Student: How does a binder grip a surface where greasy side chains lie among acids, amides and exposed backbone? My target is a PqqD family protein from unclassified Theionarchaea, and my binder is a nanobody.

Target: MNVSDTDVFKALTELIVMSEEEDGIYLYNFNTGREYTTNNTGKEILELCGDKTVREIAEIMAERHEGDFDFVLQDVKNFFEMVLEAGFVEKGDTE

Starting nanobody: EVQLVESGGGLVQAGGSLRLSCVASGITIETRVLAWYRQPPGNERDWVATIGNSFTIYADSVKGRFTVSRDNAKNTLYLQMNSLEPEDTATYYCWDNNNNIWGQGTLVTVSS

Backbone model:
Amino acid sequence: MNVSDTDVFKALTELIVMSEEEDGIYLYNFNTGREYTTNNTGKEILELCGDKTVREIAEIMAERHEGDFDFVLQDVKNFFEMVLEAGFVEKGDTE
Amino acid sequence: EVQLVESGGGLVQAGGSLRLSCVASGITIETRVLAWYRQPPGNERDWVATIGNSFTIYADSVKGRFTVSRDNAKNTLYLQMNSLEPEDTATYYCWDNNNNIWGQGTLVTVSS
Repeated sequence: MNVSDTDVFKALTELIVMSEEEDGIYLYNFNTGREYTTNNTGKEILELCGDKTVREIAEIMAERHEGDFDFVLQDVKNFFEMVLEAGFVEKGDTE
Repeated sequence: EVQLVESGGGLVQAGGSLRLSCVASGITIETRVLAWYRQPPGNERDWVATIGNSFTIYADSVKGRFTVSRDNAKNTLYLQMNSLEPEDTATYYCWDNNNNIWGQGTLVTVSS
């Protein structure tokens, strides 16, 4: 339910399709039949996950977009909460 | 104390457009995760779209036709619906994830 700064998320690549679109990314889960389309912000978060903590992703994105870190961090957390619940990612092992 | 009030529903011909509004009171929407759901007659409530600060997520059935947006100064969430089809007929609800609060709904009927 809750996403923390130190969580690392991994796309469930064997269970989902991730297909790049003009303005974002399309997600499909083979087990649930759920289909999401997210904008370029969601696409970037998914591209950065796998080996970075939530905090590290927010740091990179805040720097890239000259954004307020706290707002970006909250946005990244909120995004992961949605895609975790929908079955597109799972919490991975931390390093 | 938190209230969400939807408006803008009505009867529209297939291929038409409609913009729904959801006015919030008791909260400021700026940092919230907000969503639109819809309930077709005789069916379960289905998720339509979600908006965060910068991300949006759409159900595939409405991708490219519906646009969710917010006006923080008016404390209002919008759903712009284009290229409407009869299967879009439903009562539309806005939803505040943080408080798990629903609006009363606004009916959209799309005639063929």

Tutor: It has to cover the nonpolar patches while giving buried polar groups partners. All structures and binding effects here are computational predictions, with no measurements behind them. Numbering is sequential along each chain, not an antibody scheme.

The nanobody's CDR2 runs along a target strand, pairing backbones at the target's T37 and N39, and lies against a helix carrying D75, F79 and M82. This design is our first template, the best so far, against which a candidate is compared.

Student: What does G52S do in the binder's CDR2?

Tutor: Computed binding goes down sharply. G52 only grazes the target's D75, and with serine no reliable pose emerges. The loop may need glycine's small size or backbone freedom.

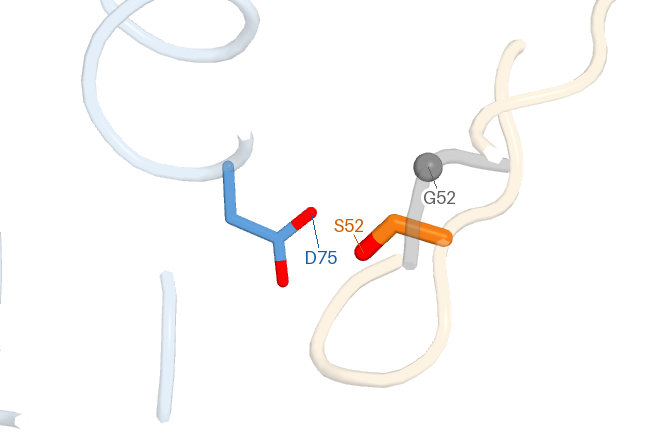
G52S near the target's D75, with the old side chain gray, the new one orange and target residues blue. Each close-up shows one of several predicted models, with close polar atoms joined by dashes; some don't hold up in repeat predictions, and the text doesn't count them.

Student: And Y58R, further along CDR2?

Tutor: It is computed to be strongly unfavorable. Y58 pairs its backbone with the target's T37. Arginine could do likewise, yet the complex cannot be placed with confidence, so that contact doesn't explain the loss.

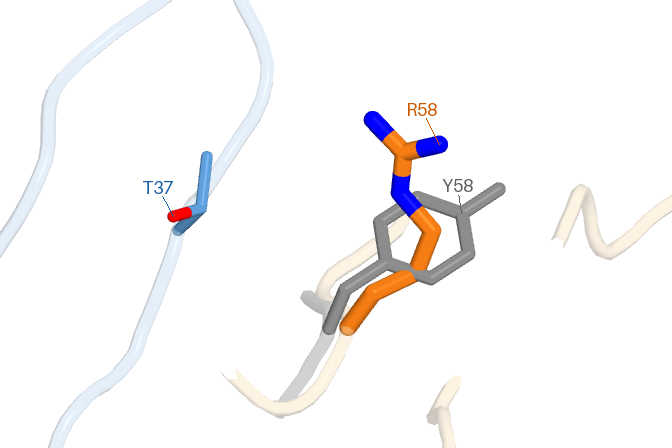
Y58R laid onto the template's pose, beside the target's T37.

Student: What about N53R in the same loop?

Tutor: Computed binding falls steeply. N53 rests against the target's D75 and hydrogen-bonds to it through its backbone. Arginine might seem a natural partner for that acid, but it yields no dependable pose. Perhaps a long, charged chain fits poorly here.

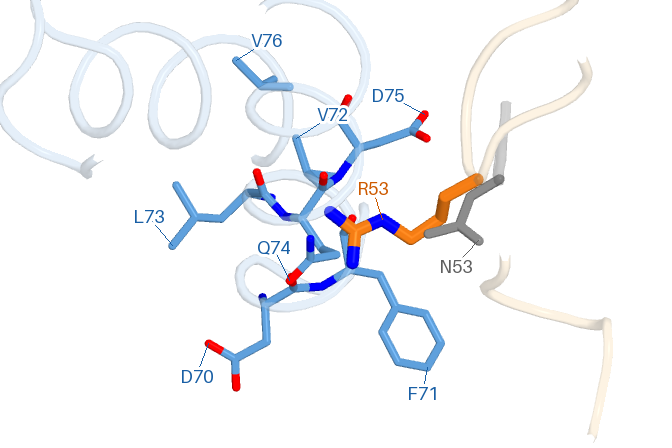
N53R overlaid on the template's pose, by the target's helix around F71, V72 and D75.

Student: How does G52T fare?

Tutor: It too is computed to be very unfavorable. Glycine's faint contact with the target's D75 gives way to an uncertain pose, as with serine, suggesting little tolerance for a side chain.

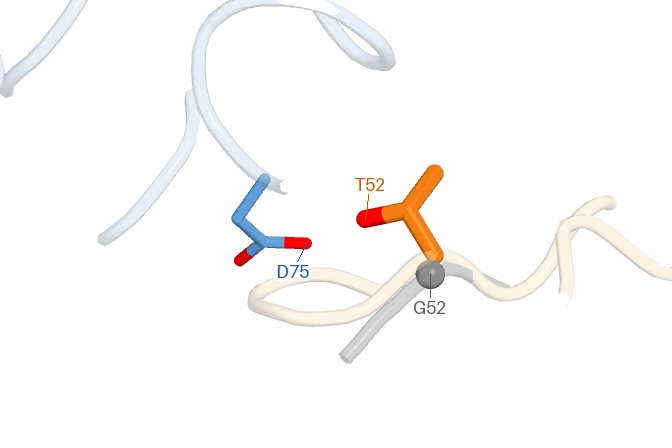
G52T superimposed on the template's pose, near the target's D75.

Student: What happens with S54L in CDR2?

Tutor: Computed binding goes up. Leucine keeps serine's backbone hydrogen bonds to the target's N39, T41 and D75, still touches T41, and also reaches H65. Covering more surface plausibly helps.

Elsewhere, the binder's T31 and V33 pick up the target's Q74 and its W47 picks up M82, while its F55 loses N78 and its I57 loses F79, so the benefit may not be purely local. S54L enters the template.

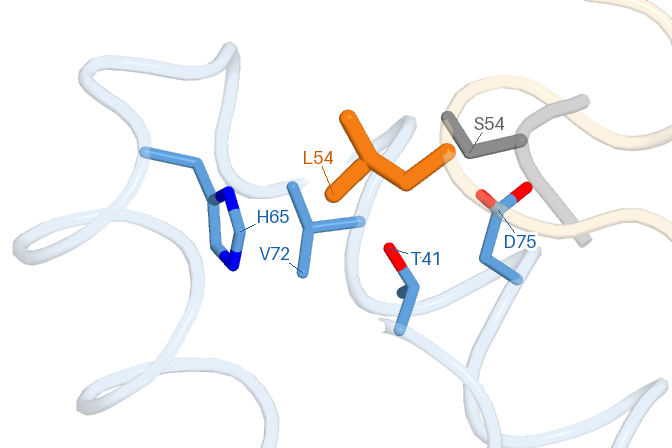
S54L among the target's T41, H65, V72 and D75.

Student: And G52S on this new template?

Tutor: Again computed binding drops heavily. The glycine still just brushes the target's D75, and serine again leaves the pose unresolved.

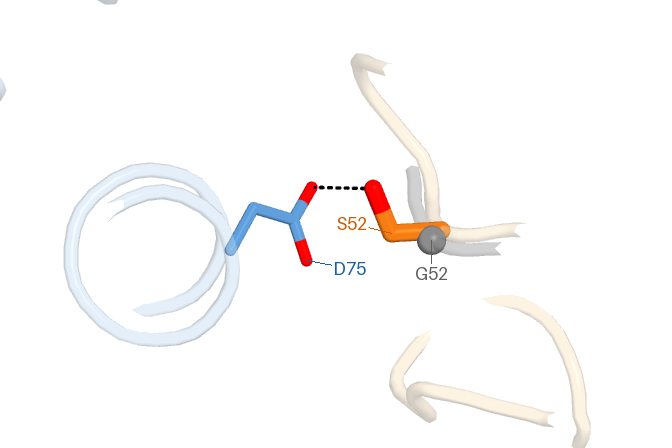
G52S beside the target's D75.

Student: What does T31R do in CDR1?

Tutor: Computed binding is about level. Like threonine, arginine leans on the target's F71 and bonds to Q74 through its backbone. The binder's N53 loses a hydrogen bond to the F71 backbone, at no evident cost. The template keeps T31.

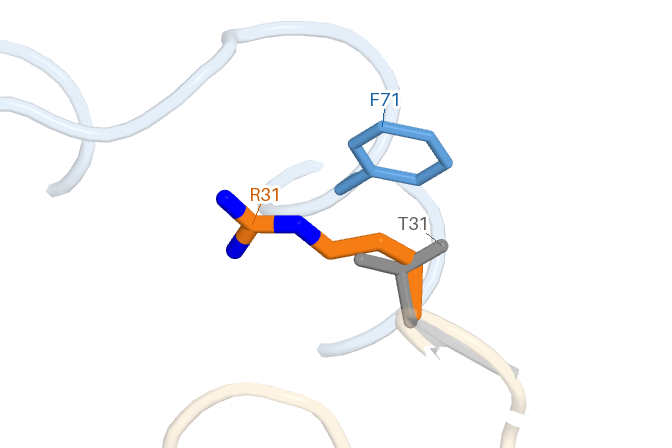
T31R next to the target's F71.

Student: And L54N in CDR2?

Tutor: That is computed to be highly unfavorable. Leucine sits against the target's T41 and H65, whereas asparagine gives no trustworthy pose. Serine is tolerated, so polarity alone is not the explanation. A larger polar group may be buried without suitable partners.

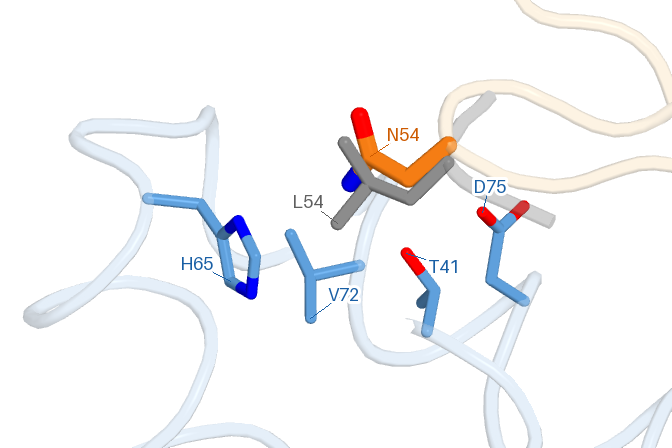
L54N laid onto the template's pose, among the target's T41, H65, V72 and D75.

Student: What about R32G in CDR1?

Tutor: The edit is computed to be neutral. Arginine and glycine both merely skim the target's Q74, so this side chain seems to contribute little. R32 stays.

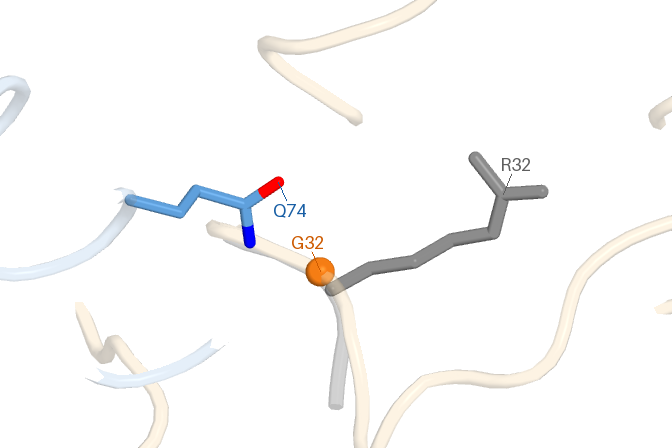
R32G near the target's Q74.

Student: How does N53Y in CDR2 compare?

Tutor: Computed binding goes up by a large margin. In the template, the asparagine side chain hydrogen-bonds to the target's D75 and the backbone of F71. Tyrosine gives up those bonds, lays its ring against G67, F71 and V72, and hydrogen-bonds to the backbone of D68.

The binder's backbone at 53 still bonds to D75, and that of F55 now does too. A rigid ring with a polar tip probably suits this patch better than a short amide or flexible arginine. The template now carries N53Y+S54L.

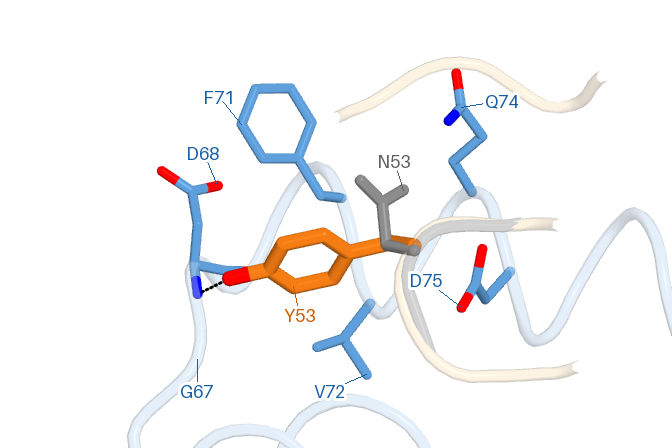
N53Y with the target's G67, D68, F71, V72 and D75.

Student: What follows from F55H, also in CDR2?

Tutor: A large fall in computed binding. Phenylalanine nestles against the target's T41, D75 and F79. Histidine keeps those contacts and adds side-chain hydrogen bonds to D75 and N78, while the binder's N97 loses its bond to N78. The new bonds may not repay the cost of stripping water from a polar ring.

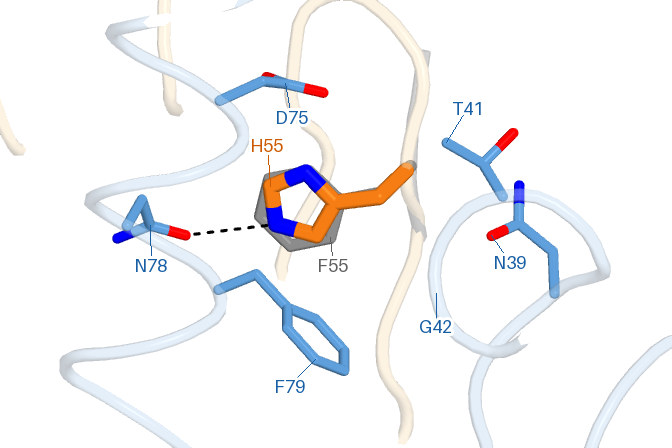
F55H among the target's T41, D75, N78 and F79.

Student: And T31H in CDR1?

Tutor: Computed binding hardly moves. Histidine preserves threonine's contact with the target's F71 and its backbone bond to Q74. The binder's N98 lets go of Q74 without apparent penalty. The template is unchanged.

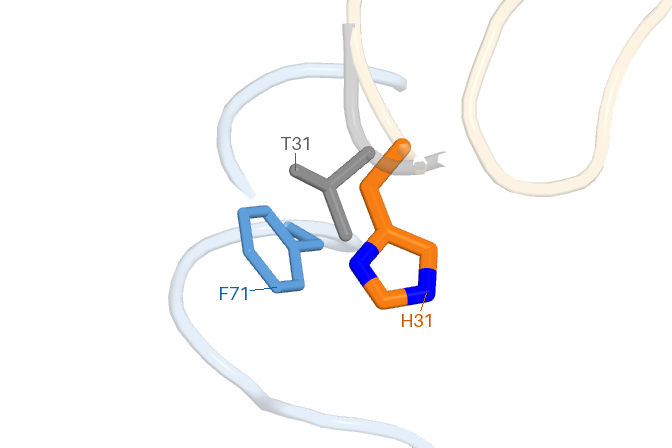
T31H beside the target's F71.

Student: What does I57M do in CDR2?

Tutor: It is computed to be roughly neutral. Methionine fills the same largely nonpolar space as isoleucine, between the target's Y36, T38, F79 and M82, and the binder's F55 gains contact with M82. Either chain appears to fit, and I57 remains.

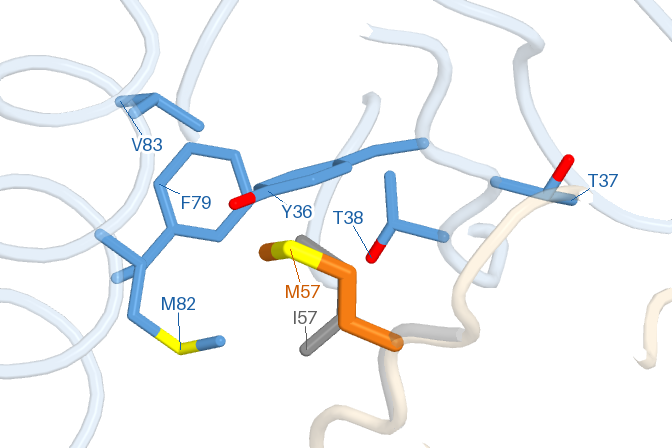
I57M amid the target's Y36, T38, F79 and M82.

Student: How about T31S?

Tutor: Computed binding holds steady, so the edit is not kept. Serine retains the same contacts with the target's F71 and Q74. The Q74 bond uses the binder's backbone, which may be why such different side chains all serve.

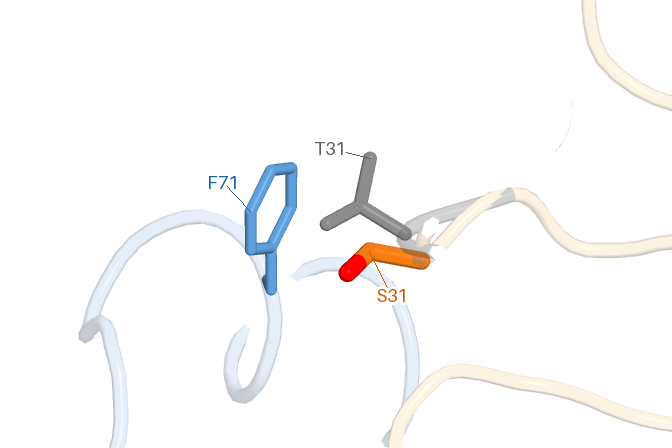
T31S next to the target's F71.

Student: And N98G in CDR3?

Tutor: There is no appreciable change in computed binding. Asparagine hydrogen-bonds to the target's Q74, while glycine makes no lasting contact. Water probably replaces that bond easily. The template retains N98.

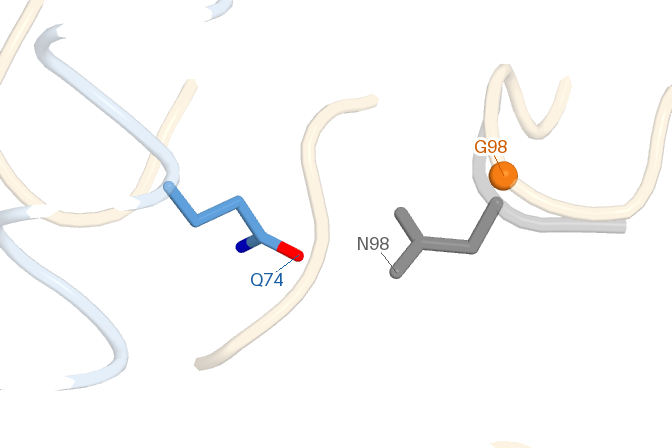
N98G near the target's Q74.

Student: What happens with F55D in CDR2?

Tutor: It is computed to be severely unfavorable. The ring that meets the target's T41, D75 and F79 is gone, and no convincing pose remains. Aspartate would put negative charge beside D75. Together with histidine, this suggests the position needs a nonpolar group.

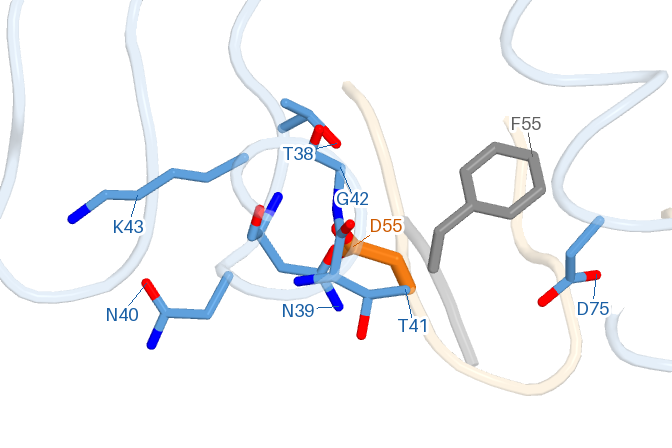
F55D overlaid on the template's pose, near the target's N39, T41, G42 and D75.

Student: And I57F in the same loop?

Tutor: Computed binding goes down markedly. Phenylalanine keeps isoleucine's contacts with the target's Y36, T38, F79 and M82 and adds T37 and V83, but the binder's F55 loses its backbone bond to D75. Since methionine is tolerated, the rigid, bulky ring may be nudging the loop out of place.

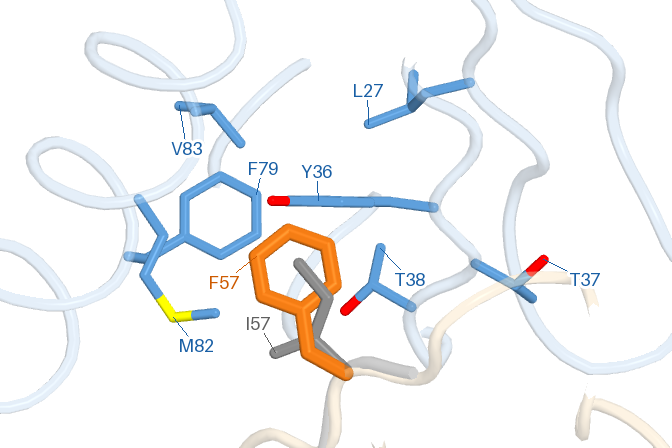
I57F among the target's Y36, T37, T38, F79, M82 and V83.

Student: Which design comes out best overall?

Tutor: The template with N53Y+S54L. Its computed binding is far above the starting design's, and its interface is predicted with confidence.

Final nanobody: EVQLVESGGGLVQAGGSLRLSCVASGITIETRVLAWYRQPPGNERDWVATIGYLFTIYADSVKGRFTVSRDNAKNTLYLQMNSLEPEDTATYYCWDNNNNIWGQGTLVTVSS

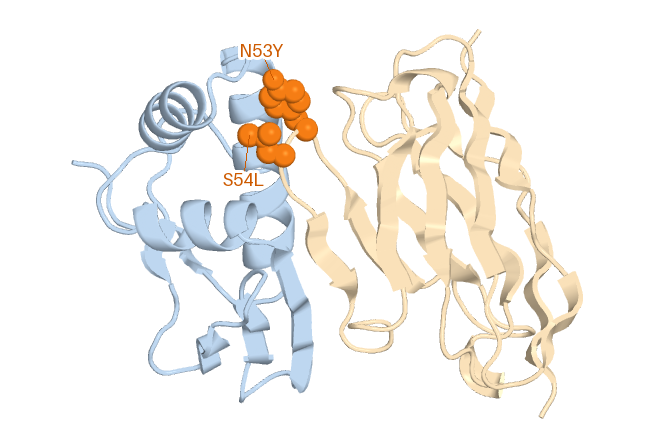
The whole final complex, with the target pale blue, the binder pale orange and the side chains changed from the start as orange spheres.

Student: So what does this target want from a binder?

Tutor: The predictions favor an interface carried by CDR2, whose backbone bonds to the target's strand at T37 to N39 and to T41 and D75. On the binder, they favor tyrosine at 53 against the target's G67, F71 and V72, leucine at 54 toward H65, phenylalanine at 55 against F79, and isoleucine or methionine at 57 between Y36 and M82. Glycine at 52 and tyrosine at 58 are best kept, while binder positions 31, 32 and 98 accept the edits tried.

They disfavor serine or threonine at 52, arginine at 53 or 58, asparagine at 54, polar groups at 55 and a bulky ring at 57. Extra contacts alone do not raise predicted binding here. What seems to count is well-fitted nonpolar surface that leaves the backbone hydrogen bonds intact.